Designing a minibinder for a HotDog ACOT-type protein

The starting design is a 69-residue minibinder that sets a strand and a helix against its target, a HotDog ACOT-type domain-containing protein from Lactobacillaceae.

Starting design: DNMFARYHVTIFLSFKDKKGRKQTIVNDVVVFGKVTRQVVDGVAEFFIDMYGIDPDDVFDIQYEVEDLN

Target: MIQKTCQQTRTISERIIFDKDLNDKRTLFGGKTLSLLDENAGLASFKFVKGKIATAGYDHINFWNPITTDKYIKMESFVTGVYHRQIEVFTKIISRDIKTDQPEIAFTSFCTLIVLKSNNEIAIPEIIPETAEEKYLCQGFENRLKQRKTEYLRKNEFLGHLSLN

Folding the sequences together gives this model.
Amino acid sequence: MIQKTCQQTRTISERIIFDKDLNDKRTLFGGKTLSLLDENAGLASFKFVKGKIATAGYDHINFWNPITTDKYIKMESFVTGVYHRQIEVFTKIISRDIKTDQPEIAFTSFCTLIVLKSNNEIAIPEIIPETAEEKYLCQGFENRLKQRKTEYLRKNEFLGHLSLN
Amino acid sequence: DNMFARYHVTIFLSFKDKKGRKQTIVNDVVVFGKVTRQVVDGVAEFFIDMYGIDPDDVFDIQYEVEDLN
Repeated sequence: MIQKTCQQTRTISERIIFDKDLNDKRTLFGGKTLSLLDENAGLASFKFVKGKIATAGYDHINFWNPITTDKYIKMESFVTGVYHRQIEVFTKIISRDIKTDQPEIAFTSFCTLIVLKSNNEIAIPEIIPETAEEKYLCQGFENRLKQRKTEYLRKNEFLGHLSLN
Repeated sequence: DNMFARYHVTIFLSFKDKKGRKQTIVNDVVVFGKVTRQVVDGVAEFFIDMYGIDPDDVFDIQYEVEDLN
């Protein structure tokens, strides 16, 4: 049975915030952040399993604190769950004040990725948490997966109630 | 086959609902690497399962690809 730790999947990106990266409220938001999320989550998945992957969606997207030009960021992603051919990747962004280094959690999300079938069968590892944070997140996976399945079922049921007129 | 190339794929999944009406649901994914019909079918299988759609009620799977590179 193949196993990998959350640390073996960890992907970190650090960057300085420029004025061009801000929205009208002078906070980091929009397409740039979403592009970085895909890249980080994708690479975390590649570290976990070598195969063709696709991002299927994001949930529990939370913007906790604004990211402004007086700060720099660390985006950190790692695998937190596996179910059949699905991988969950958690991402957080920590912002830090440039002068004081004071940290804040700015952003969190979960990404669902699909490990796609190919010509060769790929063994999907088990994920092993080691830190308290990793254990907490991995322990929550079953409930998050259940919530996702419920949400998709509600969408299908919702569609069935709509009028085509 | 550049595994770091990214493609935005829009999947159009058509099925008959419980009232016998033809419905299409649309989902977007980002595929890493070349997009083939096998890839599209695997993505569709994931959404069929997650939406709780009976695979026998699915009658069409179409897709569109946008290069993100």

The binder's second strand pairs with a target strand, binder V30 and F32 making backbone hydrogen bonds to target T55 and I53. Its first helix lies across a surface running from target K52 and L116 to Y152, while binder R6 and R21 make polar contacts to either side. All structures and binding effects here are computed rather than measured, and they could be mistaken.

1. Binder R6, on the first strand, hydrogen-bonds to target S35 and forms a salt bridge with E39. What happens with R6N? The mutation is predicted to be tolerated, and the starting design remains the running best. The shorter, neutral asparagine keeps no steady contact. Elsewhere some contacts fade and others appear, including backbone hydrogen bonds to target K52 and K155, so the salt bridge seems either modest in value or readily offset.

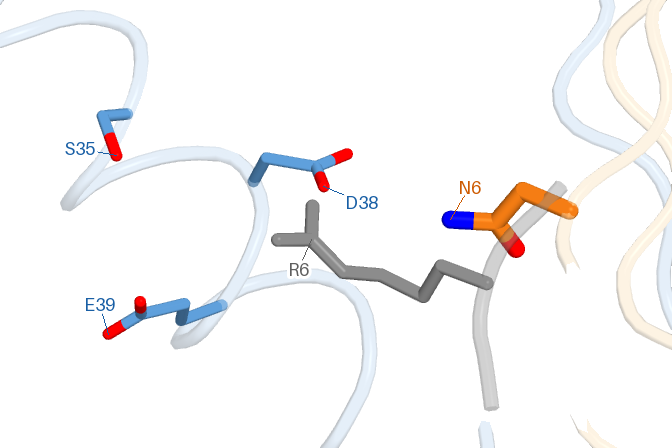
R6N beside target S35, D38 and E39, with the old side chain in gray, the new one in orange and target residues in blue. Only one of the repeated predictions is pictured each time, with dashes for its possible hydrogen bonds; some don't hold up in repeat predictions, and the text doesn't count them.

2. What about R21Y, on the second strand, where the arginine hydrogen-bonds to the backbone of target G160 and L162? This candidate is predicted to be tolerated but brings no gain, so it is set aside. Tyrosine finds no lasting partner. The arginine's bonds probably add little, perhaps because water can satisfy the same backbone groups.

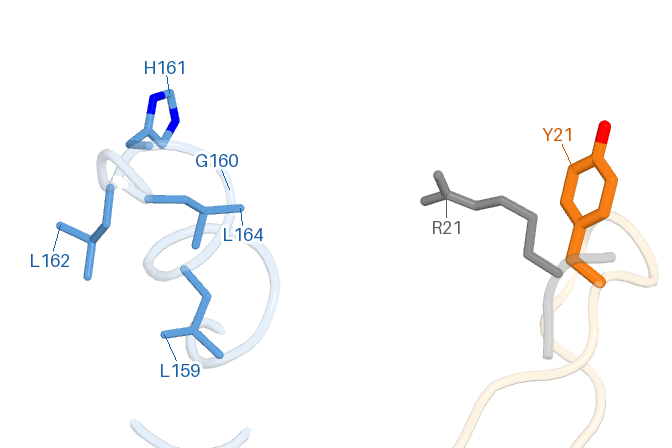
R21Y with target L159, G160, H161, L162 and L164.

3. Binder F46 projects from the first helix against target A56, Q86, T112 and I114. How does F46Q fare? It is predicted to be severely damaging and is dropped. The binder can no longer be placed reliably on the target, so there are no new contacts to read. The ring likely fills a largely nonpolar patch that a flexible, polar glutamine covers poorly.

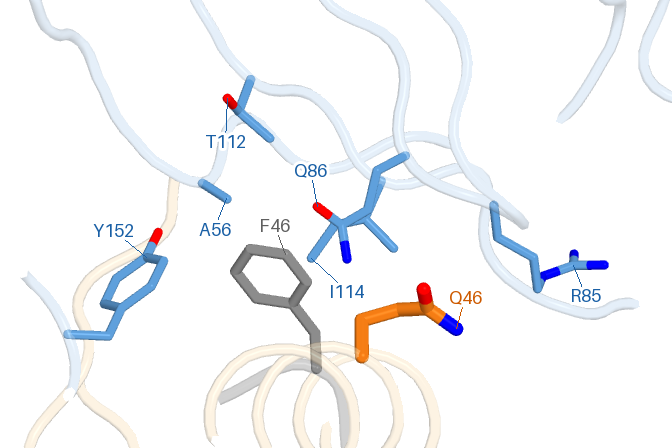
Binder mutation F46Q among target A56, Q86, T112 and I114.

4. The target has an F46 of its own, and binder M3 leans on it from a loop. Does M3W change anything? Tryptophan is predicted to be tolerated, leaving the running best as it is. It rests on the same phenylalanine and gains no other partner, which suggests that extra nonpolar bulk has little more to cover here.

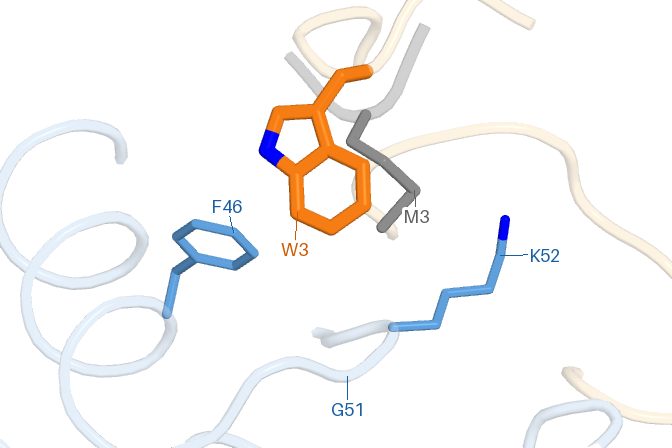
M3W near target F46, G51 and K52.

5. What follows from M3P/V29I/Y51R? Binder M3 meets target F46, strand residue V29 lies against target T55, and helix residue Y51 touches target Y152 and K155 while its backbone bonds to N156. The combination is predicted to be severely damaging and is discarded, with no dependable bound arrangement. Proline restricts the backbone, isoleucine adds bulk and arginine puts a charge where a ring was. Any of these could contribute, and this candidate cannot separate them.

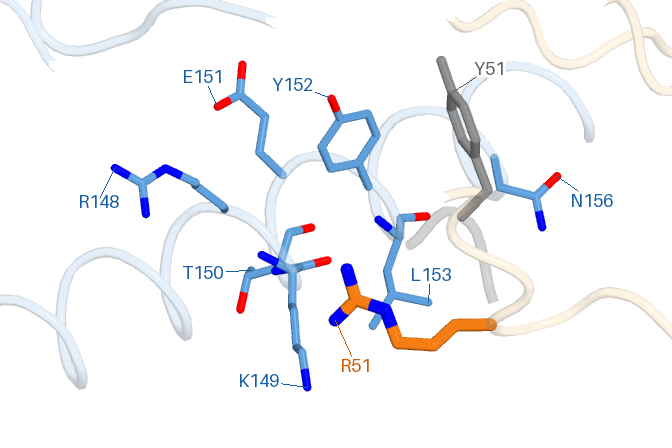
Y51R, with the variant laid onto the earlier design's pose, near target K149, Y152 and N156.

6. Binder I53 sits in a loop and only grazes target N156. What does the polar substitution I53N do? It is predicted to be tolerated, and the running best stands. Asparagine has no steady contact, and a few contacts shift elsewhere. A hydrophobic side chain that is hardly engaged with the target apparently has little to lose there.

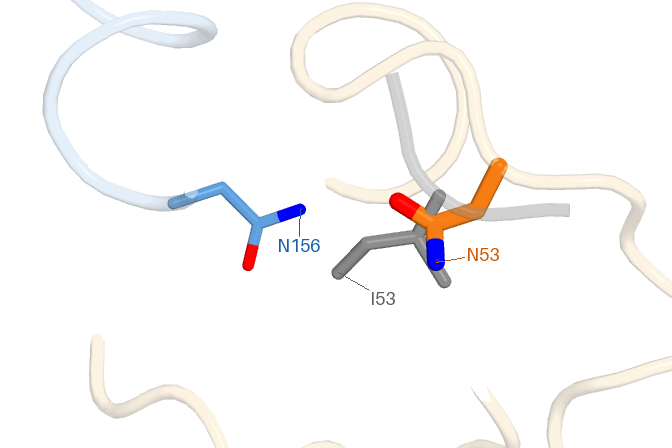
Binder mutation I53N beside target N156.

7. How does the second strand respond to D28P, at a position that lightly brushes target T55 and A56? The proline is predicted to be tolerated, though it is not carried forward. It keeps a faint contact with target A56. Proline often disturbs strands, but this position makes no backbone hydrogen bond to the target, which may be why it fits.

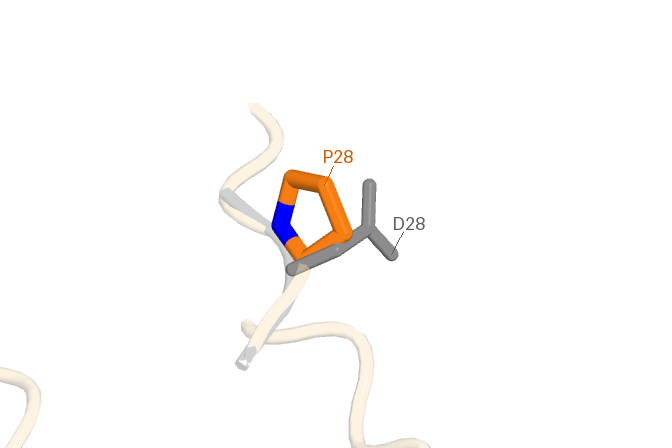
D28P, with no target residue close enough to be drawn.

8. Binder R21 bonds to the target backbone, V30 pairs with target T55, and helix residue E45 just reaches target K117. What comes of R21H/V30A/E45A? Together they are predicted to be tolerated, without displacing the running best. H21 and A45 have no steady contacts, and binder R6 loses its salt bridge, yet A30 keeps the backbone pairing with T55. That pairing evidently does not need valine's branched side chain.

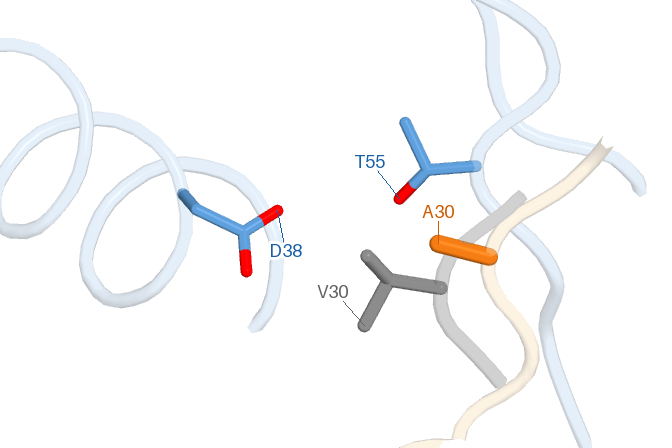
V30A with target D38 and T55.

9. And R6Q/Q23N/K34S? Binder R6 engages target S35 and E39, strand residue Q23 rests against target L159, and loop residue K34 bonds through its backbone to target K52. This set is also predicted to be tolerated and is left behind. Q6 only skims target D38 and E39, N23 loses steady contact, and S34 retains the bond to K52, presumably because a backbone bond depends little on the side chain.

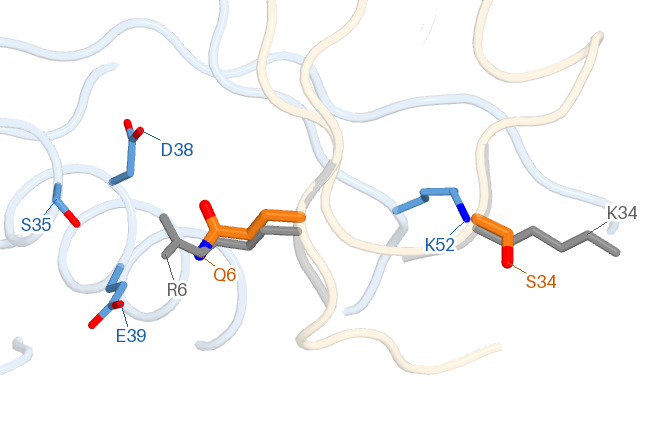
R6Q and K34S with target S35, D38, E39 and K52.

10. Binder V30 pairs backbone to backbone with target T55, so what should we expect from V30P? It is predicted to be damaging and is rejected, with the binder's placement now uncertain. Alanine at this position preserves the pairing, whereas proline lacks an amide hydrogen and constrains the strand's shape. The likely problem is therefore a disrupted backbone pairing.

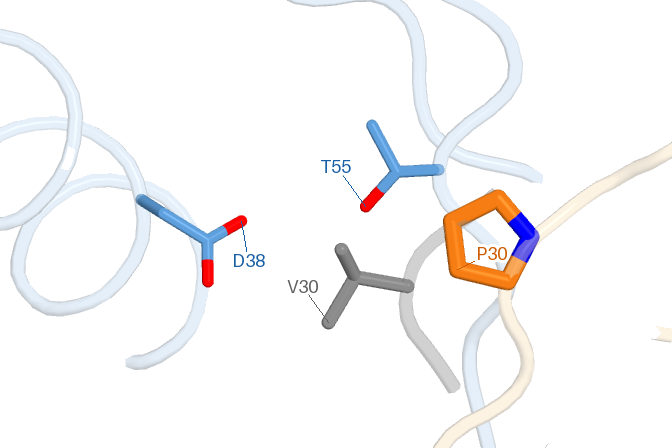
V30P with target D38 and T55.

11. Binder Y51 lies against target Y152 and K155, with a backbone hydrogen bond to N156. What is the effect of removing its hydroxyl with Y51F? The change is predicted to be tolerated, and tyrosine stays in the running best. Phenylalanine keeps those contacts and also leans on target N156, suggesting that the ring and backbone do the work.

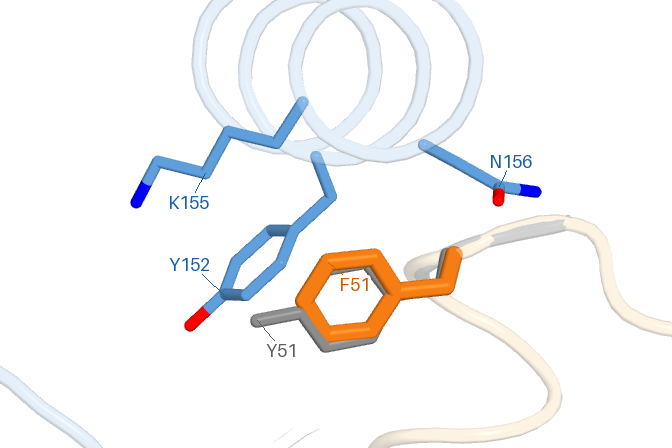
Y51F beside target Y152, K155 and N156.

12. Binder Q23 rests on target L159 from the second strand. Where does Q23R lead? It is predicted to be advantageous and becomes the running best. The arginine makes only glancing contact with target L159 and G160, and binder Y51 loses its contact with target K155. These contacts do not explain the gain.

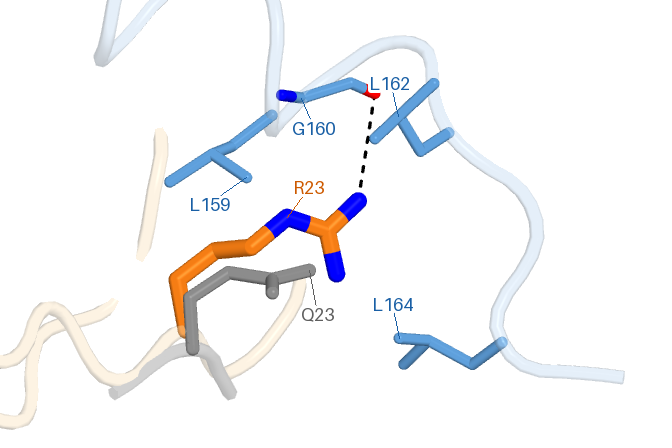
Q23R near target L159, G160, L162 and L164.

13. Binder L68, in a loop near the chain's end, has no steady contact with the target. Does L68Y matter? The mutation is predicted to be advantageous and joins Q23R in the running best. Tyrosine settles against target S35 and D38, hydrogen-bonding to D38 and to the backbone of S35. Binder R6 trades a salt bridge with D38 for its own bond to that backbone. A long ring with a polar tip probably suits this patch, offering hydrogen bonds that leucine's side chain cannot make.

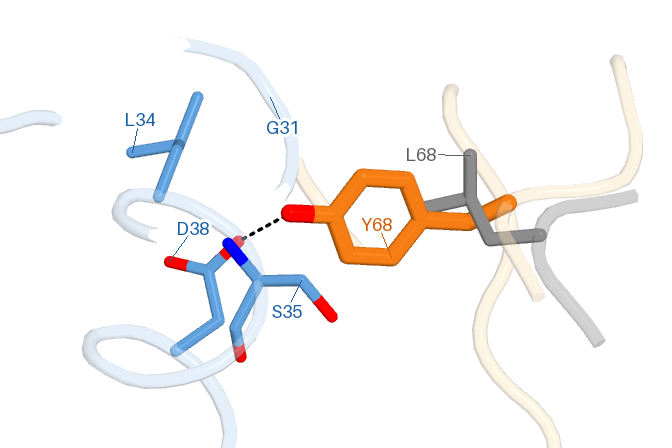
L68Y with target G31, L34, S35 and D38.

14. Binder G42, in the first helix, scarcely reaches target L116. What happens when G42D gives it a side chain? This is predicted to be advantageous and is carried forward. Aspartate forms a salt bridge with target R85, lies against L116 and K117, and hydrogen-bonds to the K117 backbone. Binder E45 also gains a salt bridge with K117. The likely benefit is an acidic group reaching a basic part of the target.

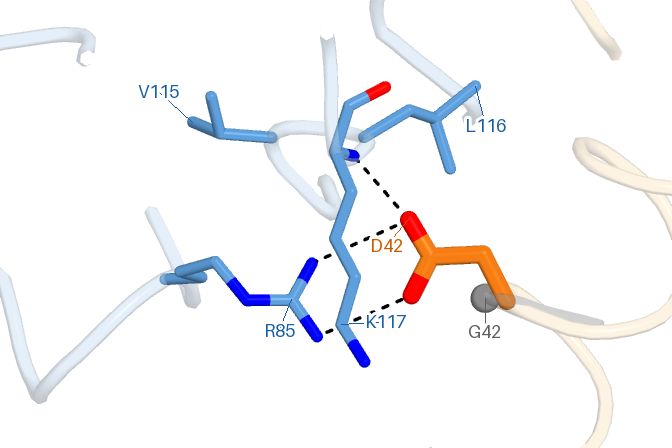
Binder mutation G42D beside target R85, L116 and K117.

15. How about I25L/K34E/V39D? In the running best, strand residue I25 contacts target N156, the K34 backbone bonds to target K52, and helix residue V39 sits against target K52 and L116. The trio is predicted to be advantageous, and all three enter the running best. L25 only brushes target N156 and L159, E34 keeps the backbone bond, and D39 retains valine's contacts while adding a salt bridge to K52. Binder D42 loses its bridge to target R85. More negative charge around K52 is a plausible reason, but no single mutation can be credited.

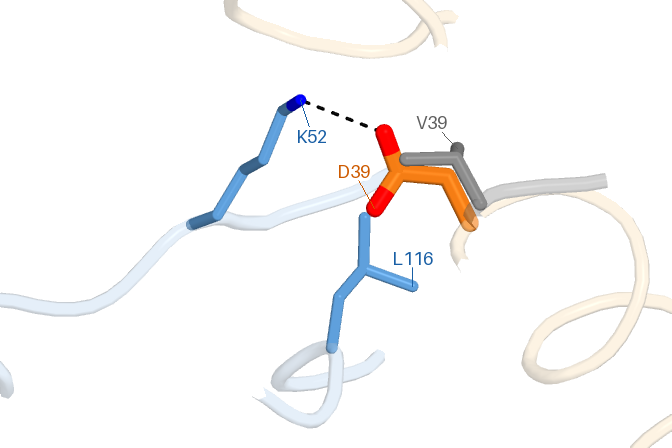
V39D with target K52 and L116.

16. Binder Y51 now contacts target Y152 and N156, binder I53 grazes N156, and Y68 lies on target S35 and D38, hydrogen-bonding to the latter. What does Y51F/I53L/Y68D bring? It is predicted to be damaging, so the running best holds. F51 keeps Y152 and the backbone bond to N156, L53 remains marginal, and D68 hardly reaches S35. Replacing a ring with a negative charge near target D38 is the natural suspect, especially as Y51F alone is tolerated in the starting design, but this candidate does not isolate it.

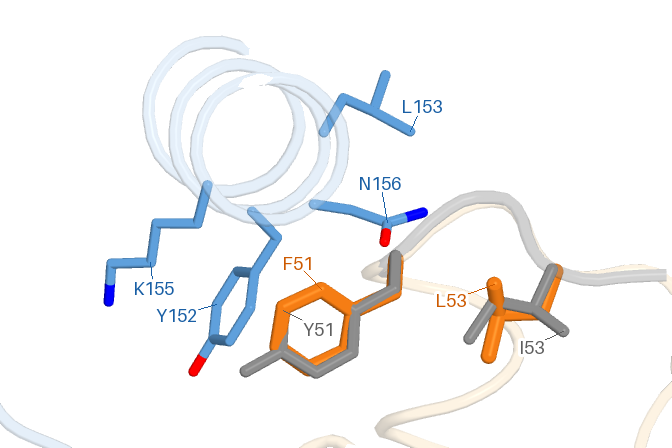
Binder mutations Y51F and I53L near target Y152, L153, K155 and N156.

17. In the running best, binder R23 now hydrogen-bonds to target N156, including its backbone, and rests against G160. How does R23H compare? Histidine is predicted to be damaging, and arginine stays. H23 contacts target L159, much as the original glutamine does, and the bonds to N156 disappear. Arginine's reach and hydrogen-bond donors probably distinguish it from the shorter glutamine, asparagine and histidine tried here.

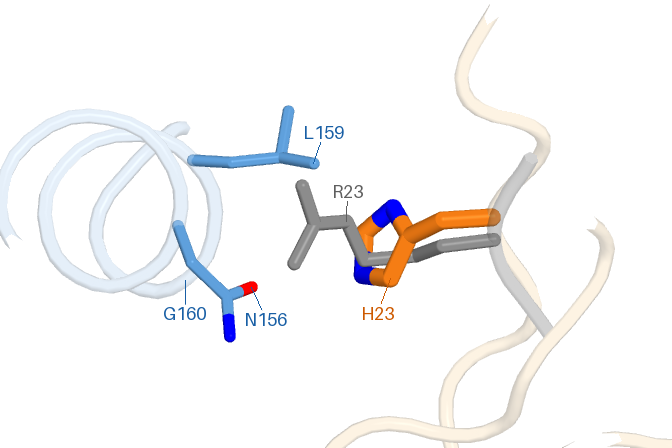
R23H with target N156, L159 and G160.

18. Binder V31, on the pairing strand, lightly touches target K52, I53, A54 and L116. What does a larger side chain do in V31F? It is predicted to be tolerated and is not adopted. Phenylalanine sits more fully against target A54 and L116, while binder L25 and F47 gain contact with target N156 and A56, respectively. The contacts do not show why this added packing brings no gain.

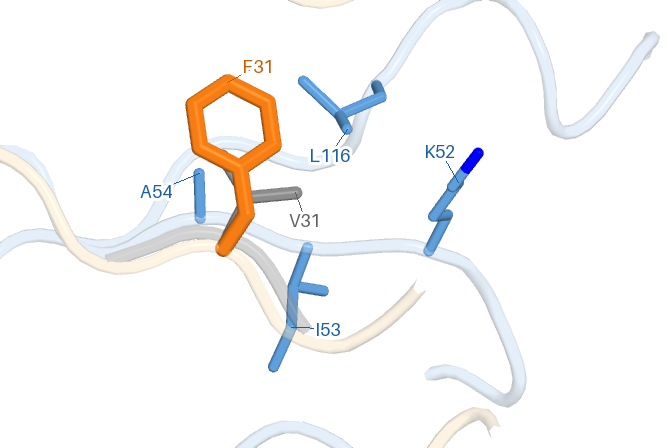
V31F among target K52, I53, A54 and L116.

The overall best carries Q23R/I25L/K34E/V39D/G42D/L68Y. It is predicted to be far better than the starting design, and its interface is modelled with confidence.

Final design: DNMFARYHVTIFLSFKDKKGRKRTLVNDVVVFGEVTRQDVDDVAEFFIDMYGIDPDDVFDIQYEVEDYN

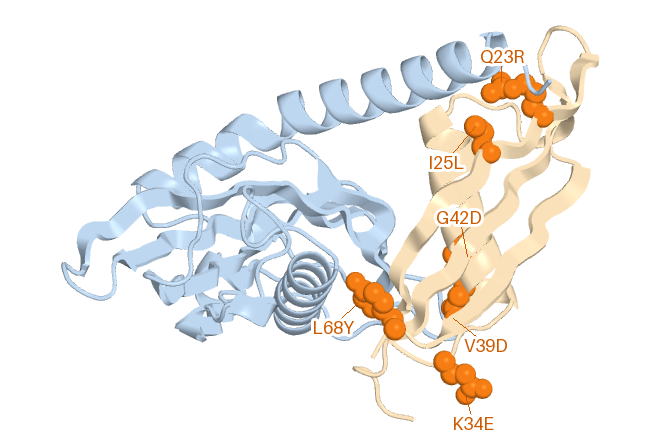
The whole final complex, with the target in pale blue, the binder in pale orange and side chains that differ from the start as orange spheres.

What, then, does this target want from a binder? The predictions favor a paired strand beside a helix with a nonpolar face. Binder positions 30 and 32 supply backbone hydrogen bonds to target T55 and I53, with valine or alanine serving at 30. On the helix, binder F46 covers target A56, Q86, T112 and I114, while F47, M50 and an aromatic residue at 51 gather around target Y152.

Around that core, the predictions favor arginine at binder position 23, reaching target N156, and tyrosine at 68, against target S35 and D38. They also favor acidic helix residues facing target K52, R85 and K117, with direct evidence for binder D42 and evidence only in combination for D39. Binder positions 3, 6, 21, 28, 31 and 53 accept the single substitutions tried. The changes they most clearly disfavor are polar glutamine in place of binder F46, proline at 30 and histidine in place of R23, with aspartate at 68 a probable liability as well.